The binder covered a patch of a bacterial DUF7336 domain-containing protein where several β-strands, a short loop and a helix came together. It was a nanobody, with framework residues and all three binding loops, CDR1 to CDR3, facing that surface. The structures were modeled, and every binding effect reported here is a prediction rather than a measurement.

Target: MNKVYTLSHKHTFEDEHIDEKLIGVFSSKDEALNELENYKKLEGFRDYLGGFYIQECVIDKIDNSVLNELIKTLQSDLLA

Starting nanobody: EVQLVESGGGLVQAGGSLRLSCVASGINFRFYFMAWYRQPPGNERDWVATIARQRPNYADSVKGRFTVSRDNAKNTLYLQMNSLEPEDTATYYCWDLQHNIWGQGTLVTVSS

The two are predicted to dock like this:
């Protein structure tokens, strides 16, 4: 059974619209926490620290090669 | 509350085509990784396809026949199913990795 950890940031603006971003997908919670610490310092995030959250996701029926490709693809796409 | 709602299922003859939709509602956000799974009657839920932003991947059994795509402006994930076979009969579900949520499913029945 494969599982991953997502790091996301949710910001609710004054007009109540919501901007939610997926920051990364990680194979361990510790990796997600380390990246969270880096993102706390960035403009757009440092003033909204309460918006960060990490979630454990169990991924059934996807083998490790597909999961690794997912992680690589998401990292490349998030940098764009 | 975030919800995924599948639609487009139905009865179709072998060799036919269907297009499934999965609409996300509740929060405006970008879907970065989504997947289609299916559950044949009396069997376990099986992976069909994933899309990570713009890069799709497919299970071998559907490759060349199914196409996953999405329209981020409409918060909608699509599954185009061509050359359907009776073995494709299943309830089809969409899944959102970021929120780890599933839709309620849409039934596809392929008759011979």
């Amino acid at each position: 059974m494969n599982k991953v950890y997502t790091l996301s940031h949710k910001h609710t603006f004054e007009d109540e619209h919501i901007d939610e971003k997926l920051i990364g997908v990680f194979s361990s919670k510790d990796e997600a926490l380390n990246e969270l610490e880096n993102y706390k310092k960035l403009e757009g995030f440092r003033d909204y620290l309460g918006g960060f959250y990490i979630q454990e996701c169990v991924i059934d029926k996807i083998d490790n090669s597909v999961l690794n490709e997912l992680i690589k693809t998401l990292q490349s796409d998030l940098l764009a | 509350e975030v919800q995924l709602v599948e639609s487009g299922g139905g009865l179709v003859q072998a060799g036919g085509s269907l297009r499934l939709s999965c609409v996300a509602s509740g929060i405006n956000f970008r879907f970065y990784f989504m997947a289609w799974y299916r559950q044949p009657p009396g069997n376990e839920r099986d992976w069909v396809a994933t899309i990570a932003r713009q890069r799709p991947n497919y299970a071998d059994s559907v490759k060349g026949r199914f196409t996953v795509s999405r329209d981020n402006a409409k918060n909608t994930l699509y599954l185009q199913m061509n050359s359907l076979e009776p073995e494709d009969t299943a309830t089809y579900y969409c899944w959102d990795l970021q929120h780890n949520i599933w839709g309620q499913g849409t039934l596809v029945t392929v008759s011979s």

Residues are numbered sequentially along each chain, without an antibody scheme. Each mutant was compared with the parent, the best design up to that point.

With L97→R, the binder was predicted to grip the target far worse. Its L97, in CDR3, had packed against target C57 and I59, and the mutant had no reliable pose. A charged side chain probably suited this nonpolar strand surface poorly.

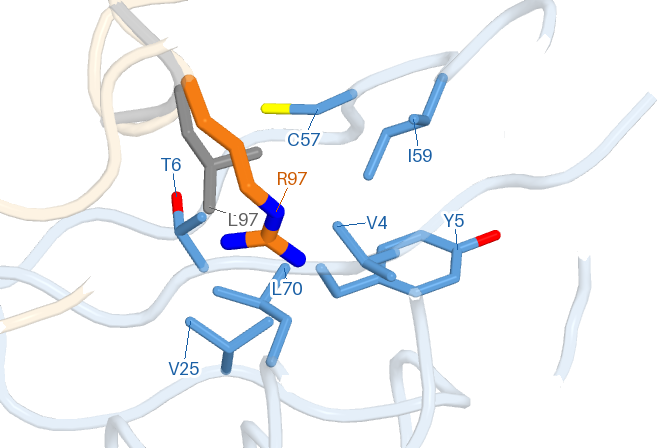
L97→R laid onto the parent's pose near target C57 and I59, with the old side chain gray, the new one orange and target residues blue. In every panel, a dashed line is a polar contact in that particular model; only those that persist from model to model count as bonds in the text.

The mutant carrying R30→N and N100→K was predicted to bind less tightly than the parent. Binder R30, in CDR1, had only grazed target E20, while N100, in CDR3, had rested on target C57. No dependable pose emerged, and neither mutation could be singled out.

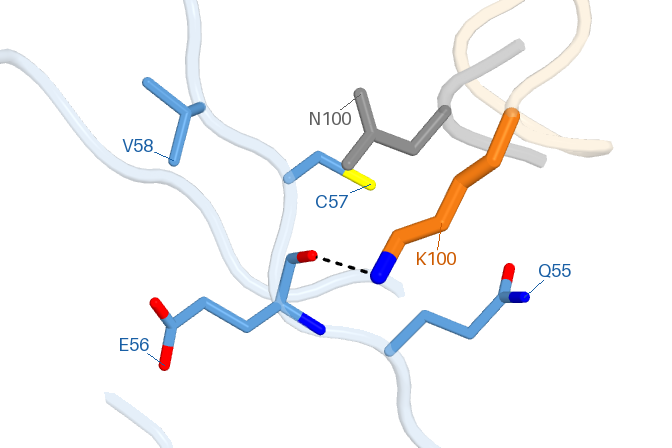
N100→K beside target Q55, E56 and C57.

The model suggested that Y32→V left affinity about where it was. Valine preserved this CDR1 position's packing on target L22, so a small nonpolar group apparently sufficed here. Elsewhere, new packing accompanied the loss of salt bridges to target K61 and E69. The parent was retained.

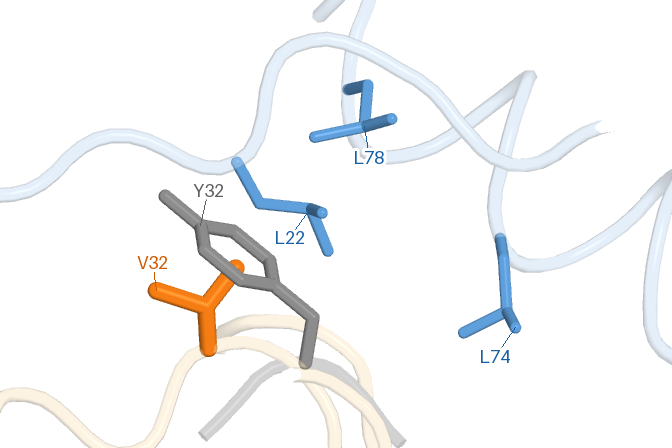
Y32→V near target L22 and L74.

The reading on F33→Y, Q54→D, P56→I and Q98→L was a probable loss in predicted affinity. Binder F33 had packed on target L70 and L74, where an added hydroxyl might be unwelcome, and leucine could not reproduce the hydrogen bond from binder Q98 to target S8. The two CDR2 positions had made no lasting contact. The mutant's placement was uncertain.

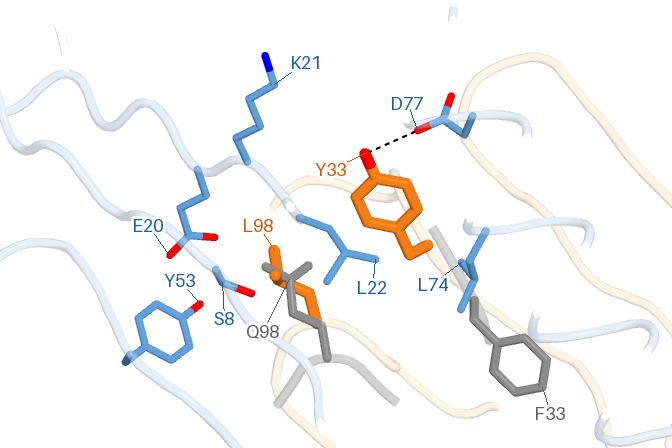
Q98→L and F33→Y near target S8, L22 and L74.

Modeling suggested that, upon F33→Y, Q54→S, R55→A and Q98→L, the binder lost affinity, again without a trustworthy pose. Alanine removed the charge with which binder R55 had paired with target E69. Suspicion fell on the two mutations shared with the previous mutant, though neither was tested alone.

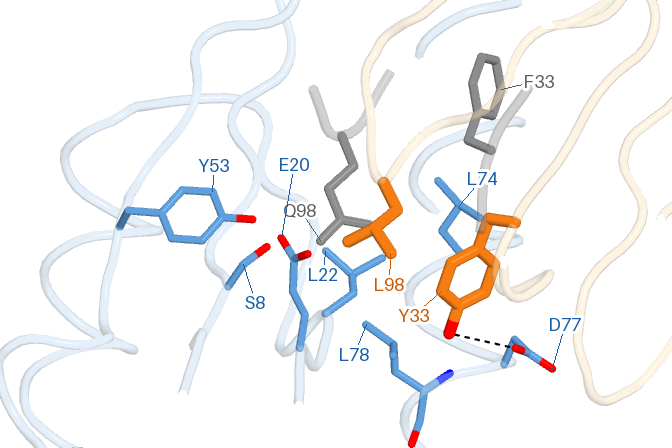
Q98→L and F33→Y with target S8, L22, L74 and D77.

With H99→T, the modeled grip was about the same, and the parent stood. Binder H99 had packed on and hydrogen-bonded to target E20, whereas threonine merely brushed target Q55. The neighboring binder Q98 also lost its bond to target S8. These polar contacts appeared dispensable in this pose.

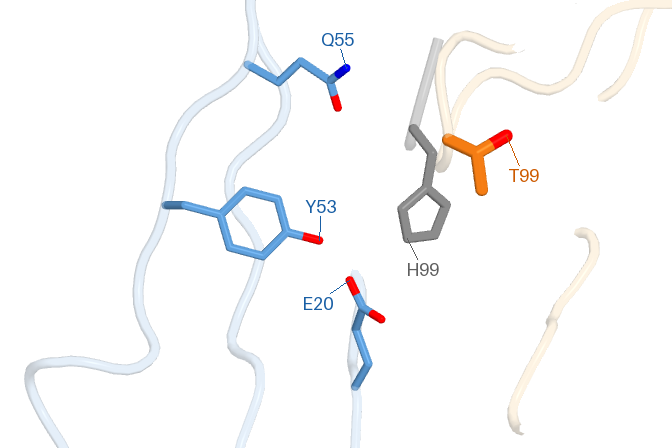
H99→T near target E20, Y53 and Q55.

The mutant combining R30→N, R53→K, R55→K and N57→W was predicted to bind more tightly, and it became the parent. In CDR2, binder K53 added a salt bridge to target D77, and K55 kept the one to target E69. Where asparagine had hardly reached the helix, binder W57 packed on target V66, E69 and L70 and hydrogen-bonded to E69. Binder N30 made no steady contact. A broad ring flanked by positive charges plausibly suited this partly nonpolar, partly acidic helix, although the credit belonged to the set.

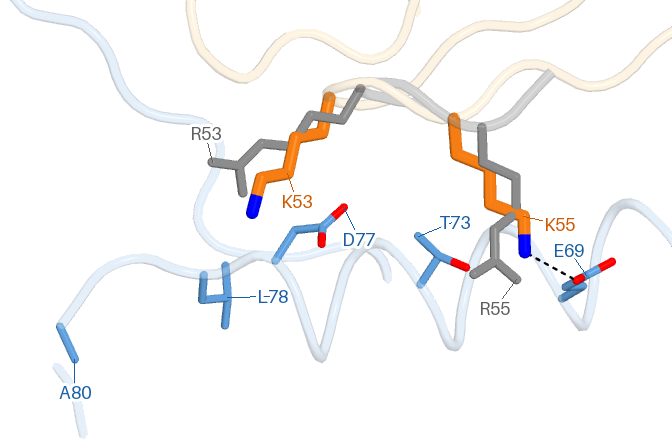
R53→K and R55→K near target E69, T73 and D77.

The model suggested that I27→V, N28→I, F31→N and Q98→N left affinity far lower than before, with no convincing pose. The three CDR1 residues had touched the target lightly or not at all, but binder Q98 had packed on target E20 and L22. The shorter asparagine may have fallen short of them, or the other mutations may have reshaped CDR1.

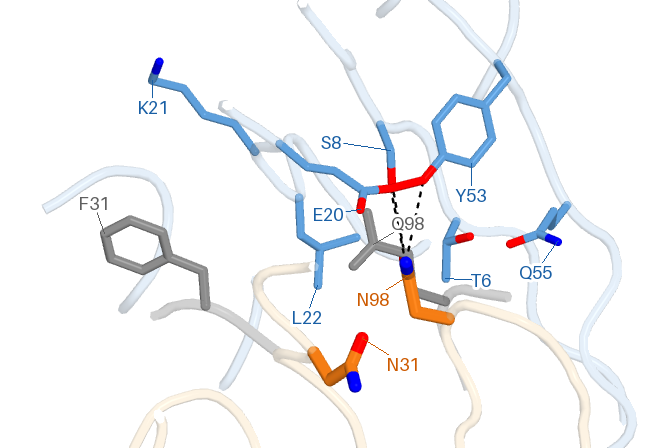
Q98→N and F31→N near target E20, K21 and L22.

For N100→K alone, the prediction was a probable loss in affinity. Asparagine had skimmed target Q55 and C57, and lysine now hydrogen-bonded to the backbone of target E56. However, framework residues Y37 and E44 lost their bonds to target D60 and K61, and binder F33 left target L70 for V4 and T6. The new bond seemingly did not repay the rearrangement.

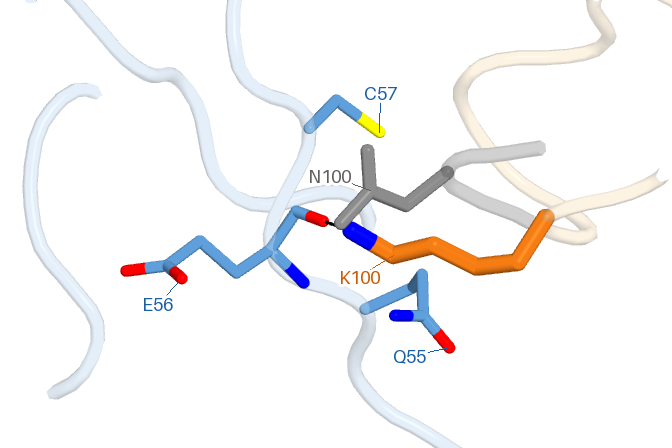
N100→K alongside target Q55, E56 and C57.

Modeling suggested that, upon G26→D and F31→V, the binder lost affinity. Neither CDR1 position held a steady contact before or after, so any effect was presumably indirect. In CDR3, binder L97 lost its packing on target T6 and C57, and binder Q98 came away from target E20.

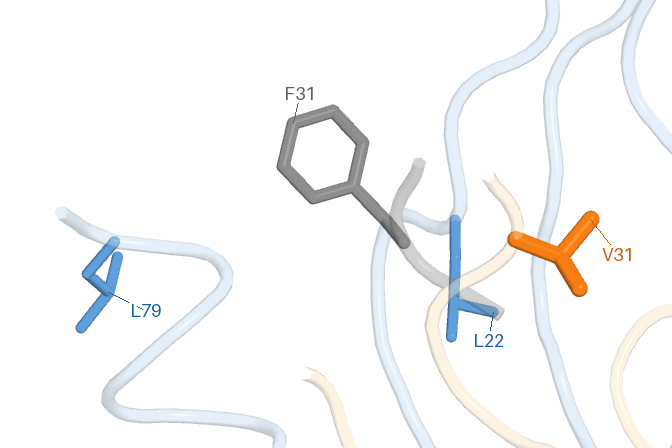
F31→V with target L22 and L79.

With F33→Q, T50→N, K55→Y and L97→F, the predicted grip was far worse, and the pose was unresolved. Polar amides replaced binder F33, which had covered target I59, L70 and L74, and T50, which had met target L70. Tyrosine removed the charge facing target E69, and phenylalanine added bulk where leucine had fitted against target T6, V25, C57 and I59. Any of these could have contributed.

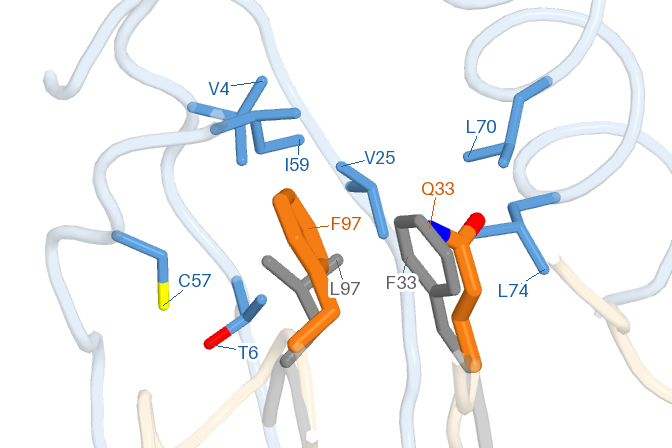
L97→F and F33→Q laid onto the parent's pose near target C57, I59 and L70.

The mutant with Q54→N and W95→Q was predicted to bind more tightly, and both mutations were carried forward. Binder position 54 stayed out of steady contact. In CDR3, W95 had packed on target I59, whereas glutamine only grazed target V58. The pose shifted, and binder F33 left target L74 to settle on V4, T6 and C57. Removing the bulky tryptophan may have let the binder reseat on the strands, though that mutation was not isolated.

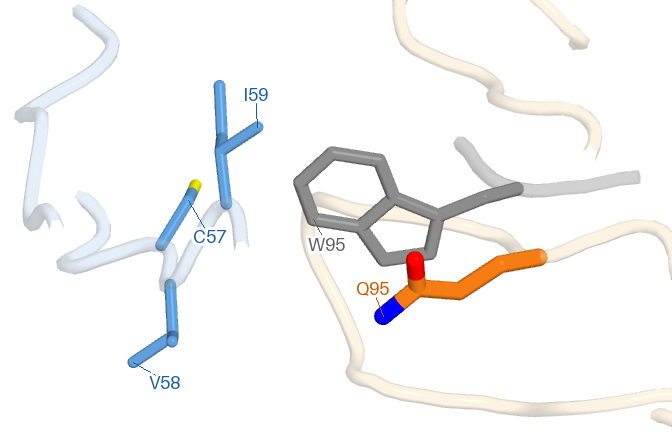
W95→Q beside target C57, V58 and I59.

The model suggested that N100→K, made in this new parent, left affinity higher than before, and it was kept. Asparagine had made no lasting contact, and lysine just reached target E56. Binder F33 gained packing on target L22, while binder K53 lost a bond to that residue's backbone. Attraction to the glutamate may have helped, but the earlier predicted loss from this mutation suggested that its value depended on the pose.

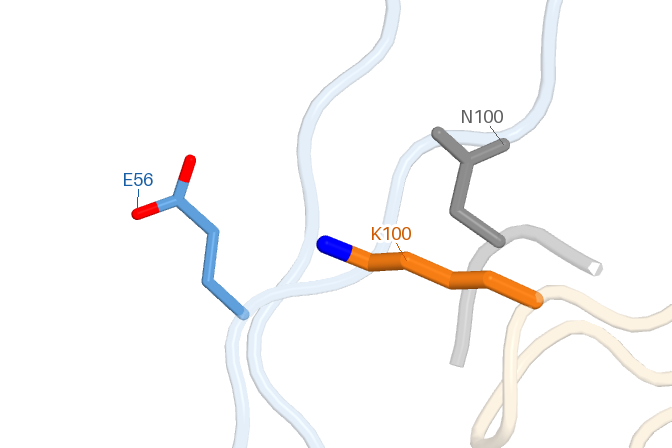
N100→K near target E56.

The reading on N30→V, K53→I, Y58→F and Q98→K was a probable loss in predicted affinity. Binder positions 30 and 58 had been marginal contacts. Isoleucine at 53 packed on target L22 and L74 but lacked lysine's bond to the backbone of target I23. Lysine at 98 kept a backbone bond to target Q55 but forfeited glutamine's hydrogen bonds to target T6 and S8. Binder Y32 also lost its packing. Those missing interactions offered a likely explanation.

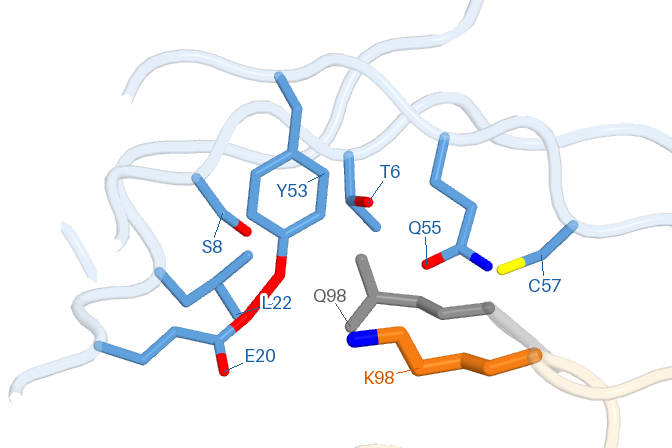
Q98→K near target T6, S8 and Q55.

Modeling suggested that, upon T50→S and L97→Y, the binder lost much of its affinity. Serine gave up threonine's light contact with target I59, I62 and L70. Tyrosine packed on target C57 as well as I59, leucine's partner, but binder F33 lost target L22. The contacts did not account for so large a drop, although the ring may have been a poor fit.

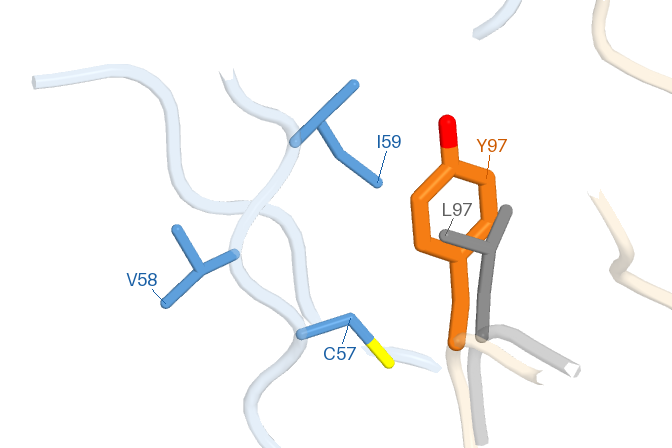
L97→Y against target C57, V58 and I59.

With L97→E, the binder was predicted to grip far worse, and no credible pose remained. A carboxylate replaced the leucine that had lain on target I59. Since arginine had fared similarly, this site probably disfavored charge of either sign.

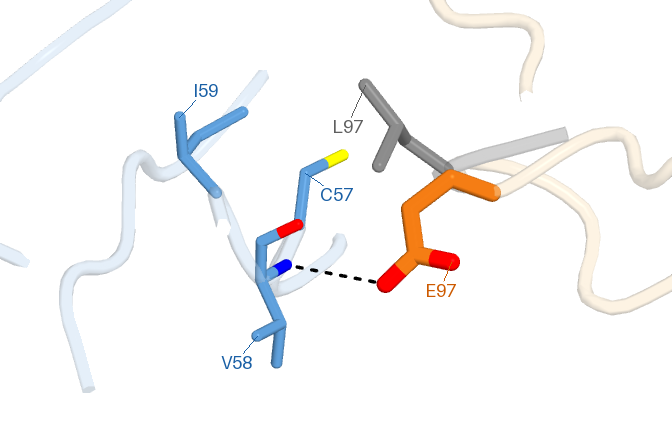
L97→E near target C57, V58 and I59.

The mutant bearing Y32→D, F33→L, T50→N and A52→E was predicted to bind far less tightly and could not be placed with confidence. It lacked the binder rings that had packed on target K21 and L22 (Y32) and across the strands from V4 to I59 (F33). It also put an amide and a charge in CDR2, close to target L70 and L74. Poorer nonpolar coverage was a plausible collective cause.

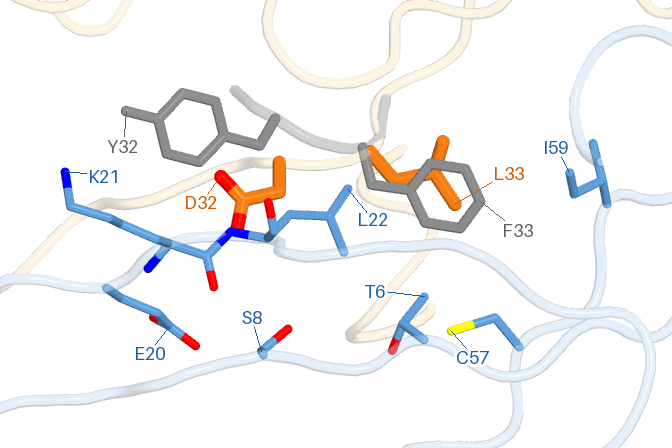
F33→L and Y32→D laid onto the parent's pose near target K21, L22 and I59.

The model suggested that F33→M and Y58→F left affinity essentially unchanged, and neither was adopted. Methionine held target T6 and L22 but gave up V4, V25, C57 and I59, while binder position 58 still just touched target V66. New hydrogen bonds from binder N30 and Y32 to target E20, and packing of binder T50 on target L70, may have compensated.

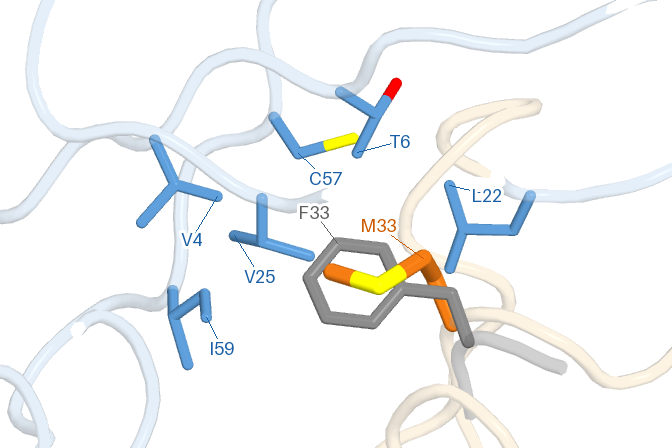
F33→M among target T6, L22, V25 and I59.

For N28→R, N30→R, Y32→W and K53→V, the prediction was a large loss in affinity. Both arginines barely reached the target, and the packing of binder N28 on target I18 faded. Tryptophan kept target L22 but lost K21, and valine exchanged lysine's contacts with target L22 and I23 for L74. The pose shifted, and binder Y37 lost its bond to the backbone of target D60. The mutations may jointly have unseated the binder from the strands.

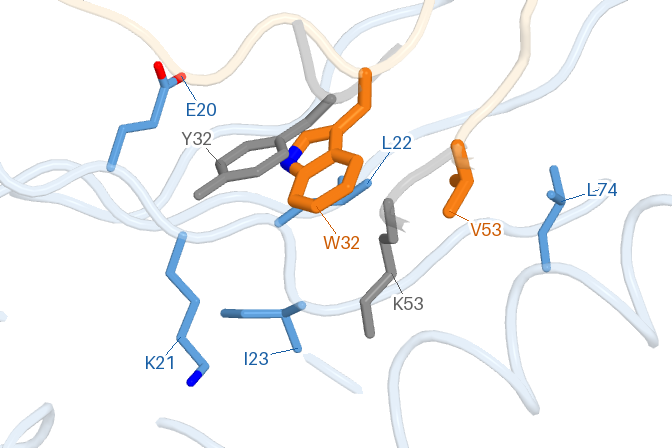
K53→V and Y32→W near target K21, L22, I23 and L74.

The best design overall carried R30→N, R53→K, Q54→N, R55→K, N57→W, W95→Q and N100→K. It was predicted to bind far better than the starting nanobody, with moderate confidence in its interface.

Final nanobody: EVQLVESGGGLVQAGGSLRLSCVASGINFNFYFMAWYRQPPGNERDWVATIAKNKPWYADSVKGRFTVSRDNAKNTLYLQMNSLEPEDTATYYCQDLQHKIWGQGTLVTVSS

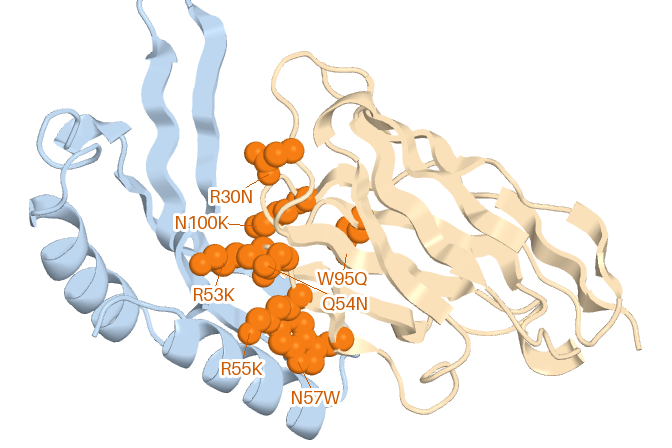
The final complex, with the target pale blue, the binder pale orange and side chains that differ from the start as orange spheres.

The predictions favored nonpolar coverage of the target's strands and helix, edged by polar contacts. On the strands, they favored leucine at binder position 97 against target I59, and phenylalanine or methionine at 33 against target T6 and L22. Glutamine at 98 supplied hydrogen bonds to target T6 and S8, and every mutant that replaced it fared worse, though always with other mutations present. In CDR2, the favored combination placed W57 on target V66, L70, T73 and L74, K55 opposite target D77, and K53 against the backbone of target I23. Framework residues Y37, E44, R45 and W47 held the target loop around D60 and K61.

The computed results argued most clearly against charge at binder position 97. Less directly, they discouraged aromatic bulk at 95 or 97, and polar groups at 33 or in place of T50 and A52. Lysine at 100 was favored only after the pose had shifted, so a preference found in one parent needed checking in the next.